# Side-chain chemistry at a nanobody interface with YabP

The site considered here on YabP, a sporulation protein from Clostridia, poses a mixed chemical problem. It consists mostly of strands in which hydrophobic side chains lie among polar and charged ones, so a binder must cover the former without depriving the latter of water or bonding partners. All structures are computed rather than measured, as is each verdict on whether an edit strengthens, weakens or maintains binding.

Target sequence: MEDKRFVQKGTKPHNVSIENREKMSITGVVNVISFDEESVIVETEMGILTVRGQGLHINKLNLDEGQVSLDGEIINLNYSEKGGLVSKSGGFISRMFR

Starting nanobody: DVQLVESGGGLVQAGGSLRLSCAASGFTVGSYLMYWGRQAPGKGREWVSGILPKNGGTAYASSVKGRFTISRDNAKNTLYLQMNNLKPEDTALYYCAKVPDSPRSGNYWGQGTQVTVSS

Computed backbone of the complex, before any changes:
């Protein structure tokens, strides 16, 4: 219980780590929206993350802890918004700028 | 004690259908990401289909999309694979798998059920 002041309920840090473009670990995952061998789409605390690649398979999924791991050939990552403006306390903040 | 038991395989002519079952014990199928995979003679393992925990979203390998349907029955704690319009290249040992939710839990597979599609 180190730094409780900075850990809020319902909010987890979002991190992505990629090893050799073959393995990927994602934290701060709220839900997995869809998946197939060419894409994995997850809702994160910071927006919708689309991972594109080849032979993608989820090899660990823990939505209670907000964790997803996958393997395959990773080609690109793209963030997009859910649309609309949402307050930080109730979800993601999204804006249509530029 | 986690256990997965596949059944429903057999010999079928091309164009036919089969329904595979995967009876699970020791965990609840609806709480985990579940896969079907297959291994043909002389080939590596091939991912076939998956179903997400809770919301039940599904995915399929391109080679089976439109022909196979994954489903589950939480009351029976059983995973299914409905296979339609079967082709000789679908011949394989089919197995189900539970995807782990932590670094300390291992993968769990069944022993598989053989599907043979004759031309």
């Amino acid at each position: 219980m180190e730094d409780k002041r900075f850990v809020q309920k319902g909010t987890k840090p979002h991190n992505v780590s990629i090893e050799n473009r073959e393995k990927m670990s994602i934290t701060g995952v709220v839900n997995v929206i869809s998946f197939d061998e060419e894409s994995v789409i997850v809702e994160t605390e910071m927006g919708i993350l689309t991972v594109r690649g080849q032979g993608l398979h989820i090899n660990k999924l823990n939505l209670d802890e907000g964790q997803v791991s996958l393997d395959g050939e990773i080609i690109n990552l793209n963030y997009s918004e859910k649309g609309g403006l949402v307050s930080k306390s109730g979800g993601f903040i999204s804006r249509m700028f530029r | 004690d986690v256990q997965l038991v596949e059944s429903g395989g057999g010999l079928v002519q091309a164009g036919g259908s089969l329904r595979l079952s995967c009876a699970a014990s020791g965990f609840t199928v609806g709480s985990y990401l579940m896969y079907w995979g297959r291994q043909a003679p002389g080939k590596g393992r091939e991912w076939v289909s998956g179903i997400l925990p809770k919301n039940g979203g599904t995915a399929y390998a391109s080679s089976v999309k439109g022909r196979f349907t994954i489903s589950r029955d939480n009351a029976k704690n059983t995973l299914y694979l409905q296979m339609n319009n079967l082709k000789p290249e679908d011949t394989a040992l089919y197995y189900c798998a539970k995807v782990p939710d932590s670094p300390r839990s291992g993968n769990y597979w069944g022993q598989g059920t053989q599907v043979t599609v004759s031309s």

Numbering is sequential along each chain and follows no antibody scheme. Each mutant is made from, and compared with, the baseline, the best design so far.

## N55Q

Binder N55, in CDR2, grazes target N31 and V32. Lengthening it to glutamine is computed to be unfavorable. Q55 finds no lasting partner, though the loss of such faint contacts hardly explains the result.

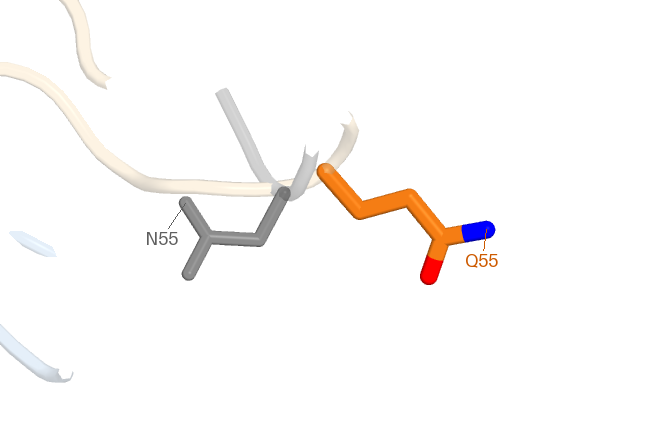
Binder edit N55Q, with the old side chain gray and the new one orange; target residues, blue in other close-ups, are too distant to appear. Only one of the repeated predictions is pictured each time, with dashes for its possible hydrogen bonds; the text counts only contacts that most of the models share.

## Y35V+K54T+N55Y+D101T

Binder Y35 hydrogen-bonds to the backbone of target I58, and binder D101 rests against target N62, bonding to it through its own backbone. Binder K54 and N55 make only glancing contacts. The mutant underperforms severely in silico and cannot be placed reliably. Valine lacks the tyrosine hydroxyl, a plausible cause that four simultaneous edits leave unproven.

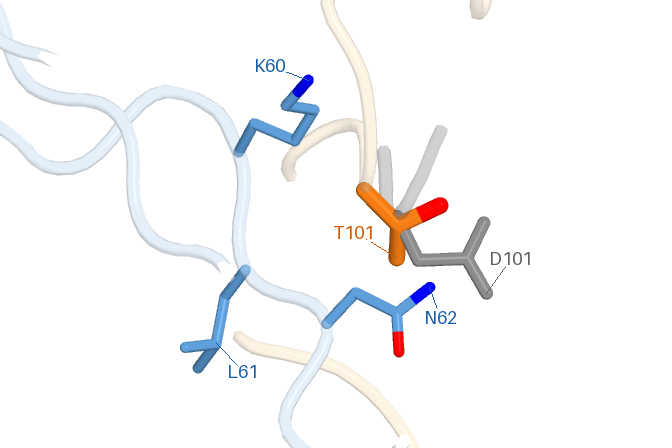
Binder edit D101T beside target K60, L61 and N62.

## G57S+V99N

Binder G57 brushes target F35, while V99 in CDR3 lies against target N59 and K60. Making both polar is predicted to be highly damaging, and no dependable pose emerges. Burying either polar group may be costly.

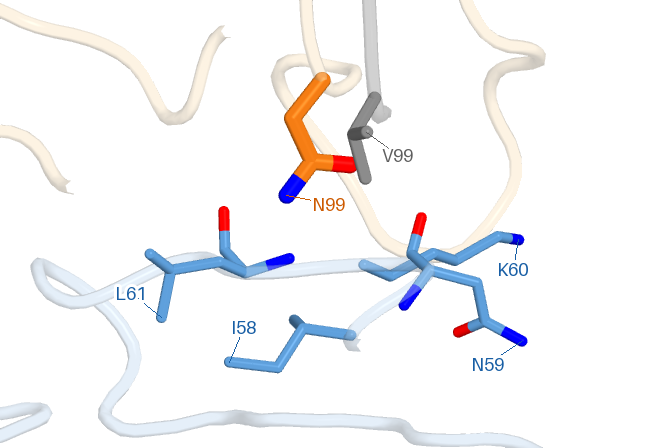
Binder edit V99N with target I58, N59, K60 and L61.

## G57L+D101N

Leucine replaces binder G57, at the edge of target F35, and asparagine replaces binder D101, the partner of target N62. The modelled interface improves greatly, and this mutant becomes the baseline. L57 packs against target I33 and F35, and N101 keeps the N62 contacts, while binder A59 leaves target D36. The added hydrophobic cover probably drives the gain, although neither edit is tested alone.

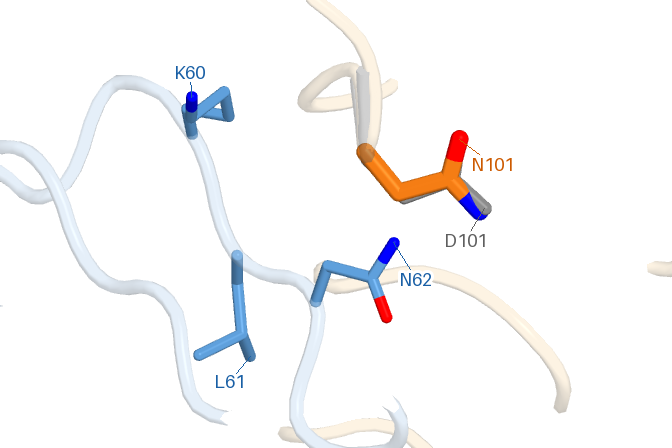
Binder edit D101N near target K60, L61 and N62.

## P103D

Binder P103, in CDR3, scarcely reaches target K60. Aspartate here is predicted to boost binding and is carried forward. D103 forms a salt bridge with that lysine, so charge pairing is the likely benefit.

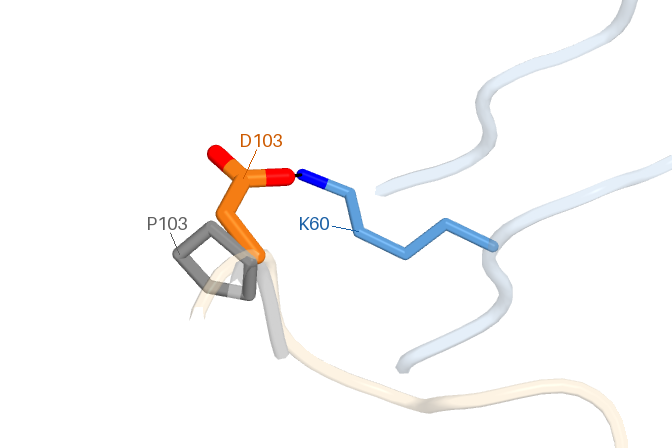
Binder edit P103D with target K60.

## L33F+P100G

Binder L33, in CDR1, nestles among target F35, I58 and L61, and binder P100 shares a backbone hydrogen bond with L61. The pair of edits is computed to be strongly unfavorable, leaving the pose uncertain. Phenylalanine may overcrowd this hydrophobic cluster, but this mutant cannot separate its effect from that of glycine.

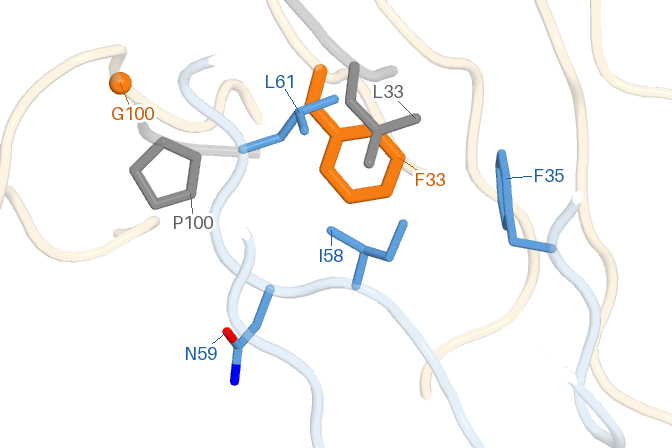
Binder edits L33F+P100G with target F35, I58, N59 and L61.

## L57S+V99N+P100G+N101D

Binder L57 covers target I33 and F35, while binder V99, P100 and N101 run along the target from N59 to N62. With these edits the modelled interface deteriorates sharply, and no contacts can be assigned with confidence. Trading two hydrophobic side chains for polar ones is a reasonable explanation, given the earlier result with S57 and N99.

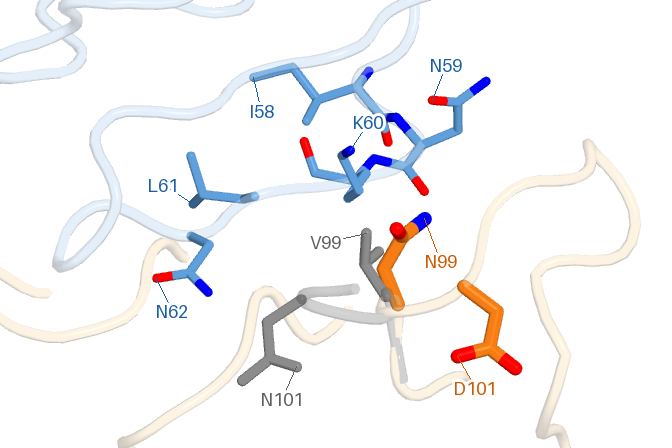
Binder edits V99N+N101D along target I58 to N62.

## P53V

Binder P53, in CDR2, leans on target L61. Valine is predicted to diminish binding substantially. V53 holds no stable contact, and the losses spread: binder L33 leaves target L61, binder L52 leaves target F35, and binder K54 loses the salt bridge it makes with target D64 in the baseline. The proline ring probably shapes the loop for its neighbors.

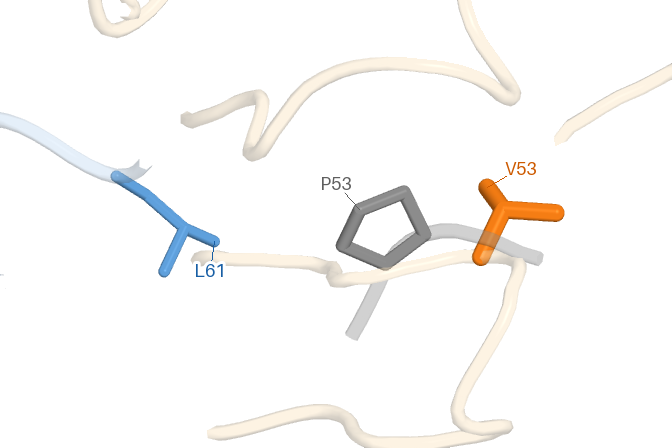
Binder edit P53V beside target L61.

## L52M+N101D+R104D+G106D

Binder L52 touches target V32 and F35, and binder N101 engages target N62, whereas binder R104 and G106 have no consistent target partner. This mutant outperforms the baseline in silico and replaces it. M52 keeps the leucine's contacts and also reaches target L61, D101 still engages N62, and D104 and D106 remain unpaired. Methionine's longer, flexible chain may fit better, but the more negative overall charge could also contribute.

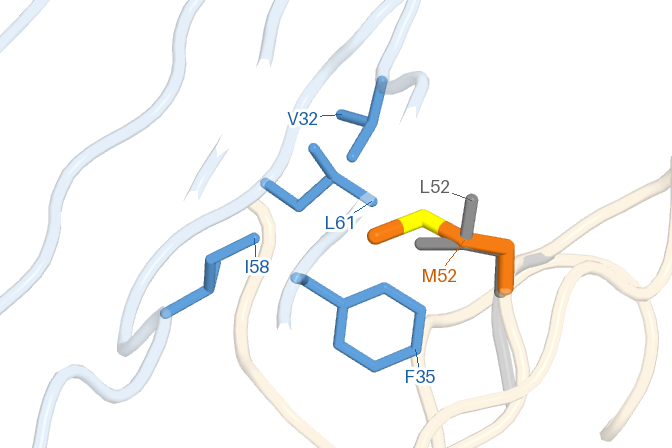
Binder edit L52M among target V32, F35, I58 and L61.

## S31D+M52N+L57G+P100G

Binder M52 and L57 together cover target V32, I33, F35 and L61. Binder P100 bonds to the L61 backbone, and binder S31 has no regular contact. The combination is predicted to be very damaging and yields no trustworthy pose, plausibly because CDR2 gives up so much nonpolar surface.

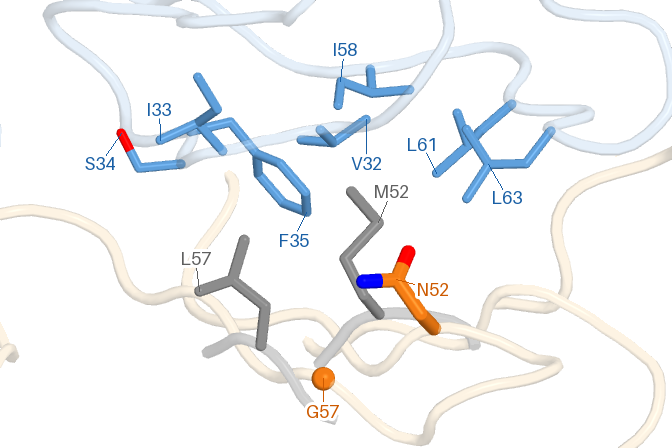
Binder edits M52N+L57G near target V32, I33, F35 and L61.

## L33V+Y35K+M52P+T58V

Binder L33 and M52 both contact target F35 and L61, binder Y35 bonds to target I58, and binder T58 skims F35. In silico, the mutant underperforms by a wide margin, with its placement unresolved. Reduced packing, a buried lysine or a proline-distorted loop could each be responsible.

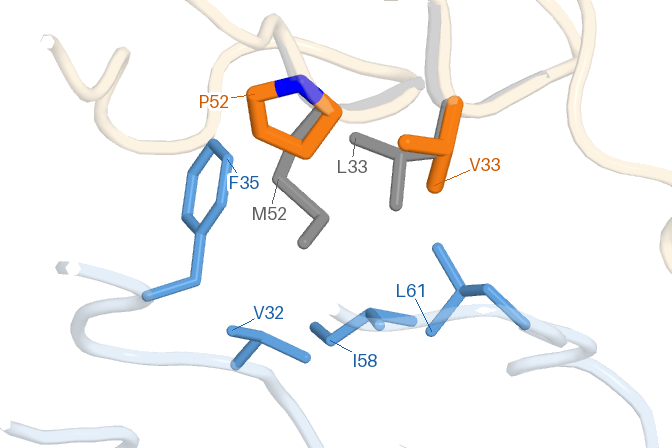
Binder edits L33V+M52P with target V32, F35, I58 and L61.

## V99Q

Binder V99 sits against target N59 and K60. Glutamine alone is computed to be highly unfavorable, and no credible pose remains. Together with both mutants carrying asparagine here, this suggests that the position suits a compact nonpolar side chain better than an amide.

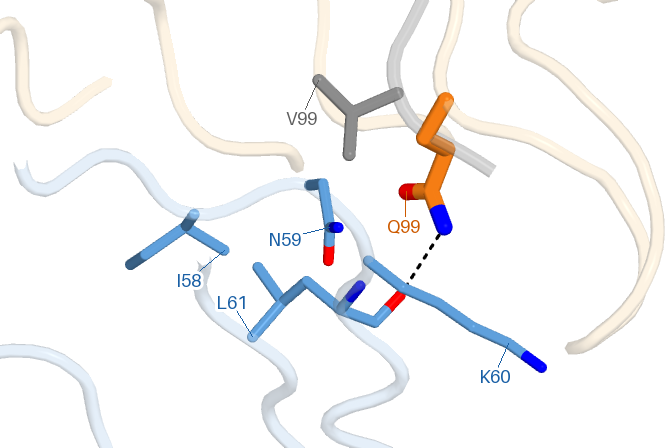
Binder edit V99Q beside target I58, N59, K60 and L61.

## Y35V+G50Y+M52L+P53F

Binder Y35 bonds to target I58, binder G50 lightly touches target F35, and binder M52 and P53 both meet target L61. The modelled interface deteriorates drastically, and the binder's position becomes unclear. Leucine served at position 52 in earlier baselines, so suspicion falls more on the lost hydroxyl, the lost proline or the added aromatic bulk.

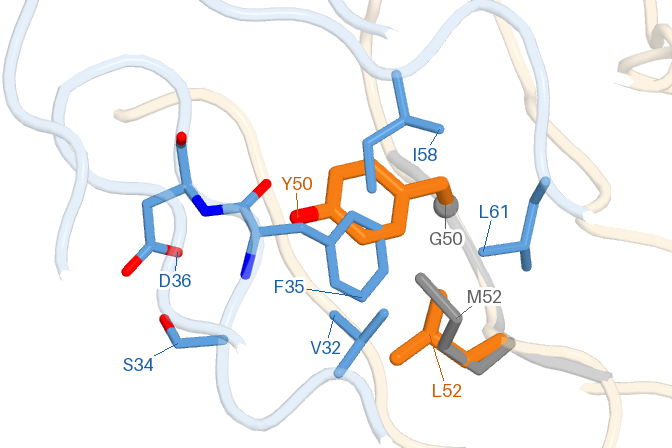
Binder edits G50Y+M52L near target V32, F35, I58 and L61.

## P100G

Binder P100 pairs with target L61, backbone to backbone. Glycine is predicted to be tolerated, with little change either way, and the baseline keeps proline. G100 preserves the hydrogen bond, which presumably needs no particular side chain. The large losses in earlier mutants containing P100G therefore probably stem from the accompanying edits, notably L33F.

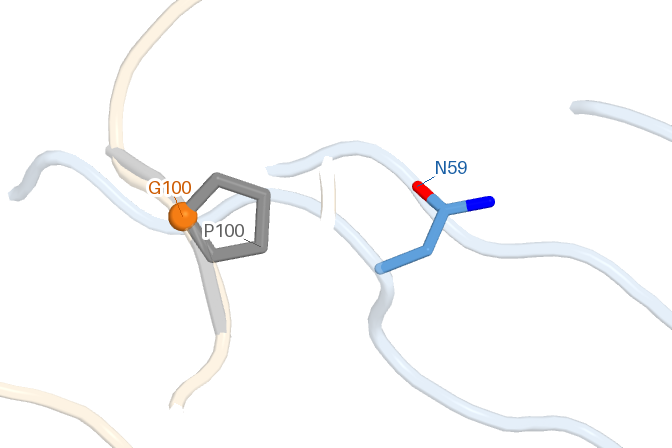
Binder edit P100G with target N59.

## M52N+L57G+P100G+D103I

Binder M52 and L57 cover the patch around target F35, binder P100 bonds to target L61, and binder D103 pairs with target K60. These edits are predicted to diminish binding greatly, and no reliable pose results. The likely cause is the joint removal of hydrophobic packing and the charge needed for the salt bridge.

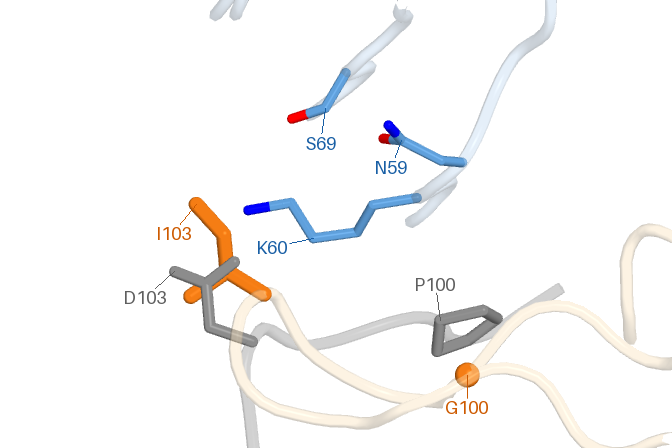
Binder edits P100G+D103I with target N59, K60 and S69.

## G50Y+S102R

Binder G50 and S102 make marginal contact with target F35 and K60, respectively. Enlarging both is computed to be strongly unfavorable. Y50 packs against target F35 and H57 and hydrogen-bonds to H57, while R102 stays peripheral. Binder Y35 and W47 gain contacts too, but Y35 loses its bond to target I58, and binder L33 and W47 both leave F35. The new ring seems to displace better interactions than it supplies, although arginine near a lysine may add repulsion.

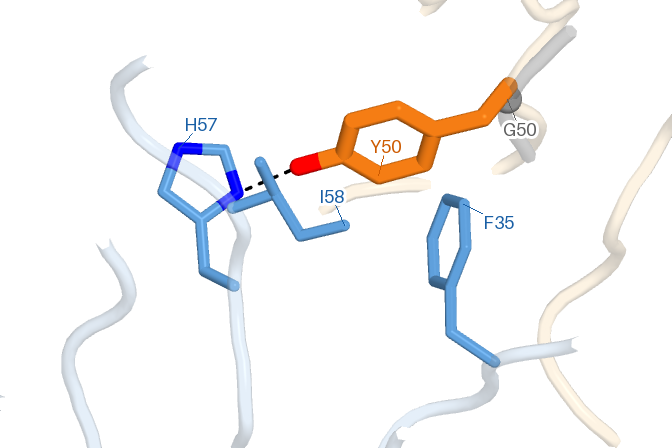
Binder edit G50Y with target F35, H57 and I58.

## What the site asks of a binder

The best design carries L52M+G57L+P103D+R104D+G106D, with position 101 back at aspartate. It far outperforms the start in silico, and its interface is modelled with confidence.

Final sequence: DVQLVESGGGLVQAGGSLRLSCAASGFTVGSYLMYWGRQAPGKGREWVSGIMPKNGLTAYASSVKGRFTISRDNAKNTLYLQMNNLKPEDTALYYCAKVPDSDDSDNYWGQGTQVTVSS

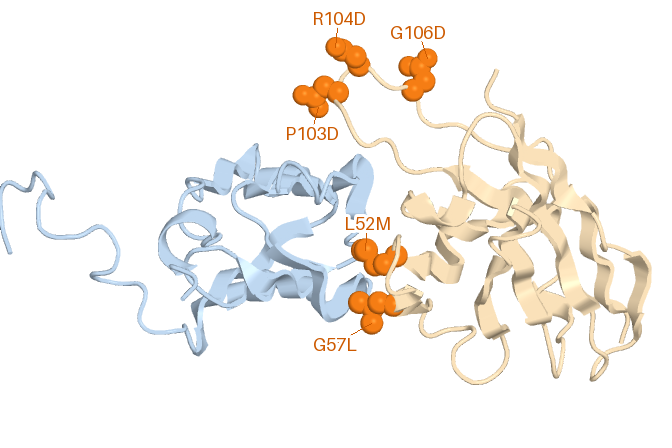
The final complex, with the target pale blue, the binder pale orange and side chains that differ from the start as orange spheres.

The predictions favor a closely fitted hydrophobic cover over target V32, I33, F35, I58 and L61. The binder supplies it with leucines at 33 and 57, the framework tryptophan at 47, proline at 53, alanine at 59, and methionine, or perhaps leucine, at 52. Beside this patch, compact binder V99 suits target N59 and K60.

The favored polar contacts join binder Y35 to the backbone of target I58, an acidic binder residue at 103 to target K60, and binder K54 to target D64. Binder positions 100 and 101 bond through their backbones and appear more permissive, accepting proline or glycine and aspartate or asparagine, respectively.

The predictions argue most directly against glutamine at binder position 99 and valine at 53, and less strongly against glutamine at 55. With less certainty, because the edits come in groups, they also disfavor aromatic bulk at 33 or 50, small or polar residues at 52 and 57, and replacement of Y35.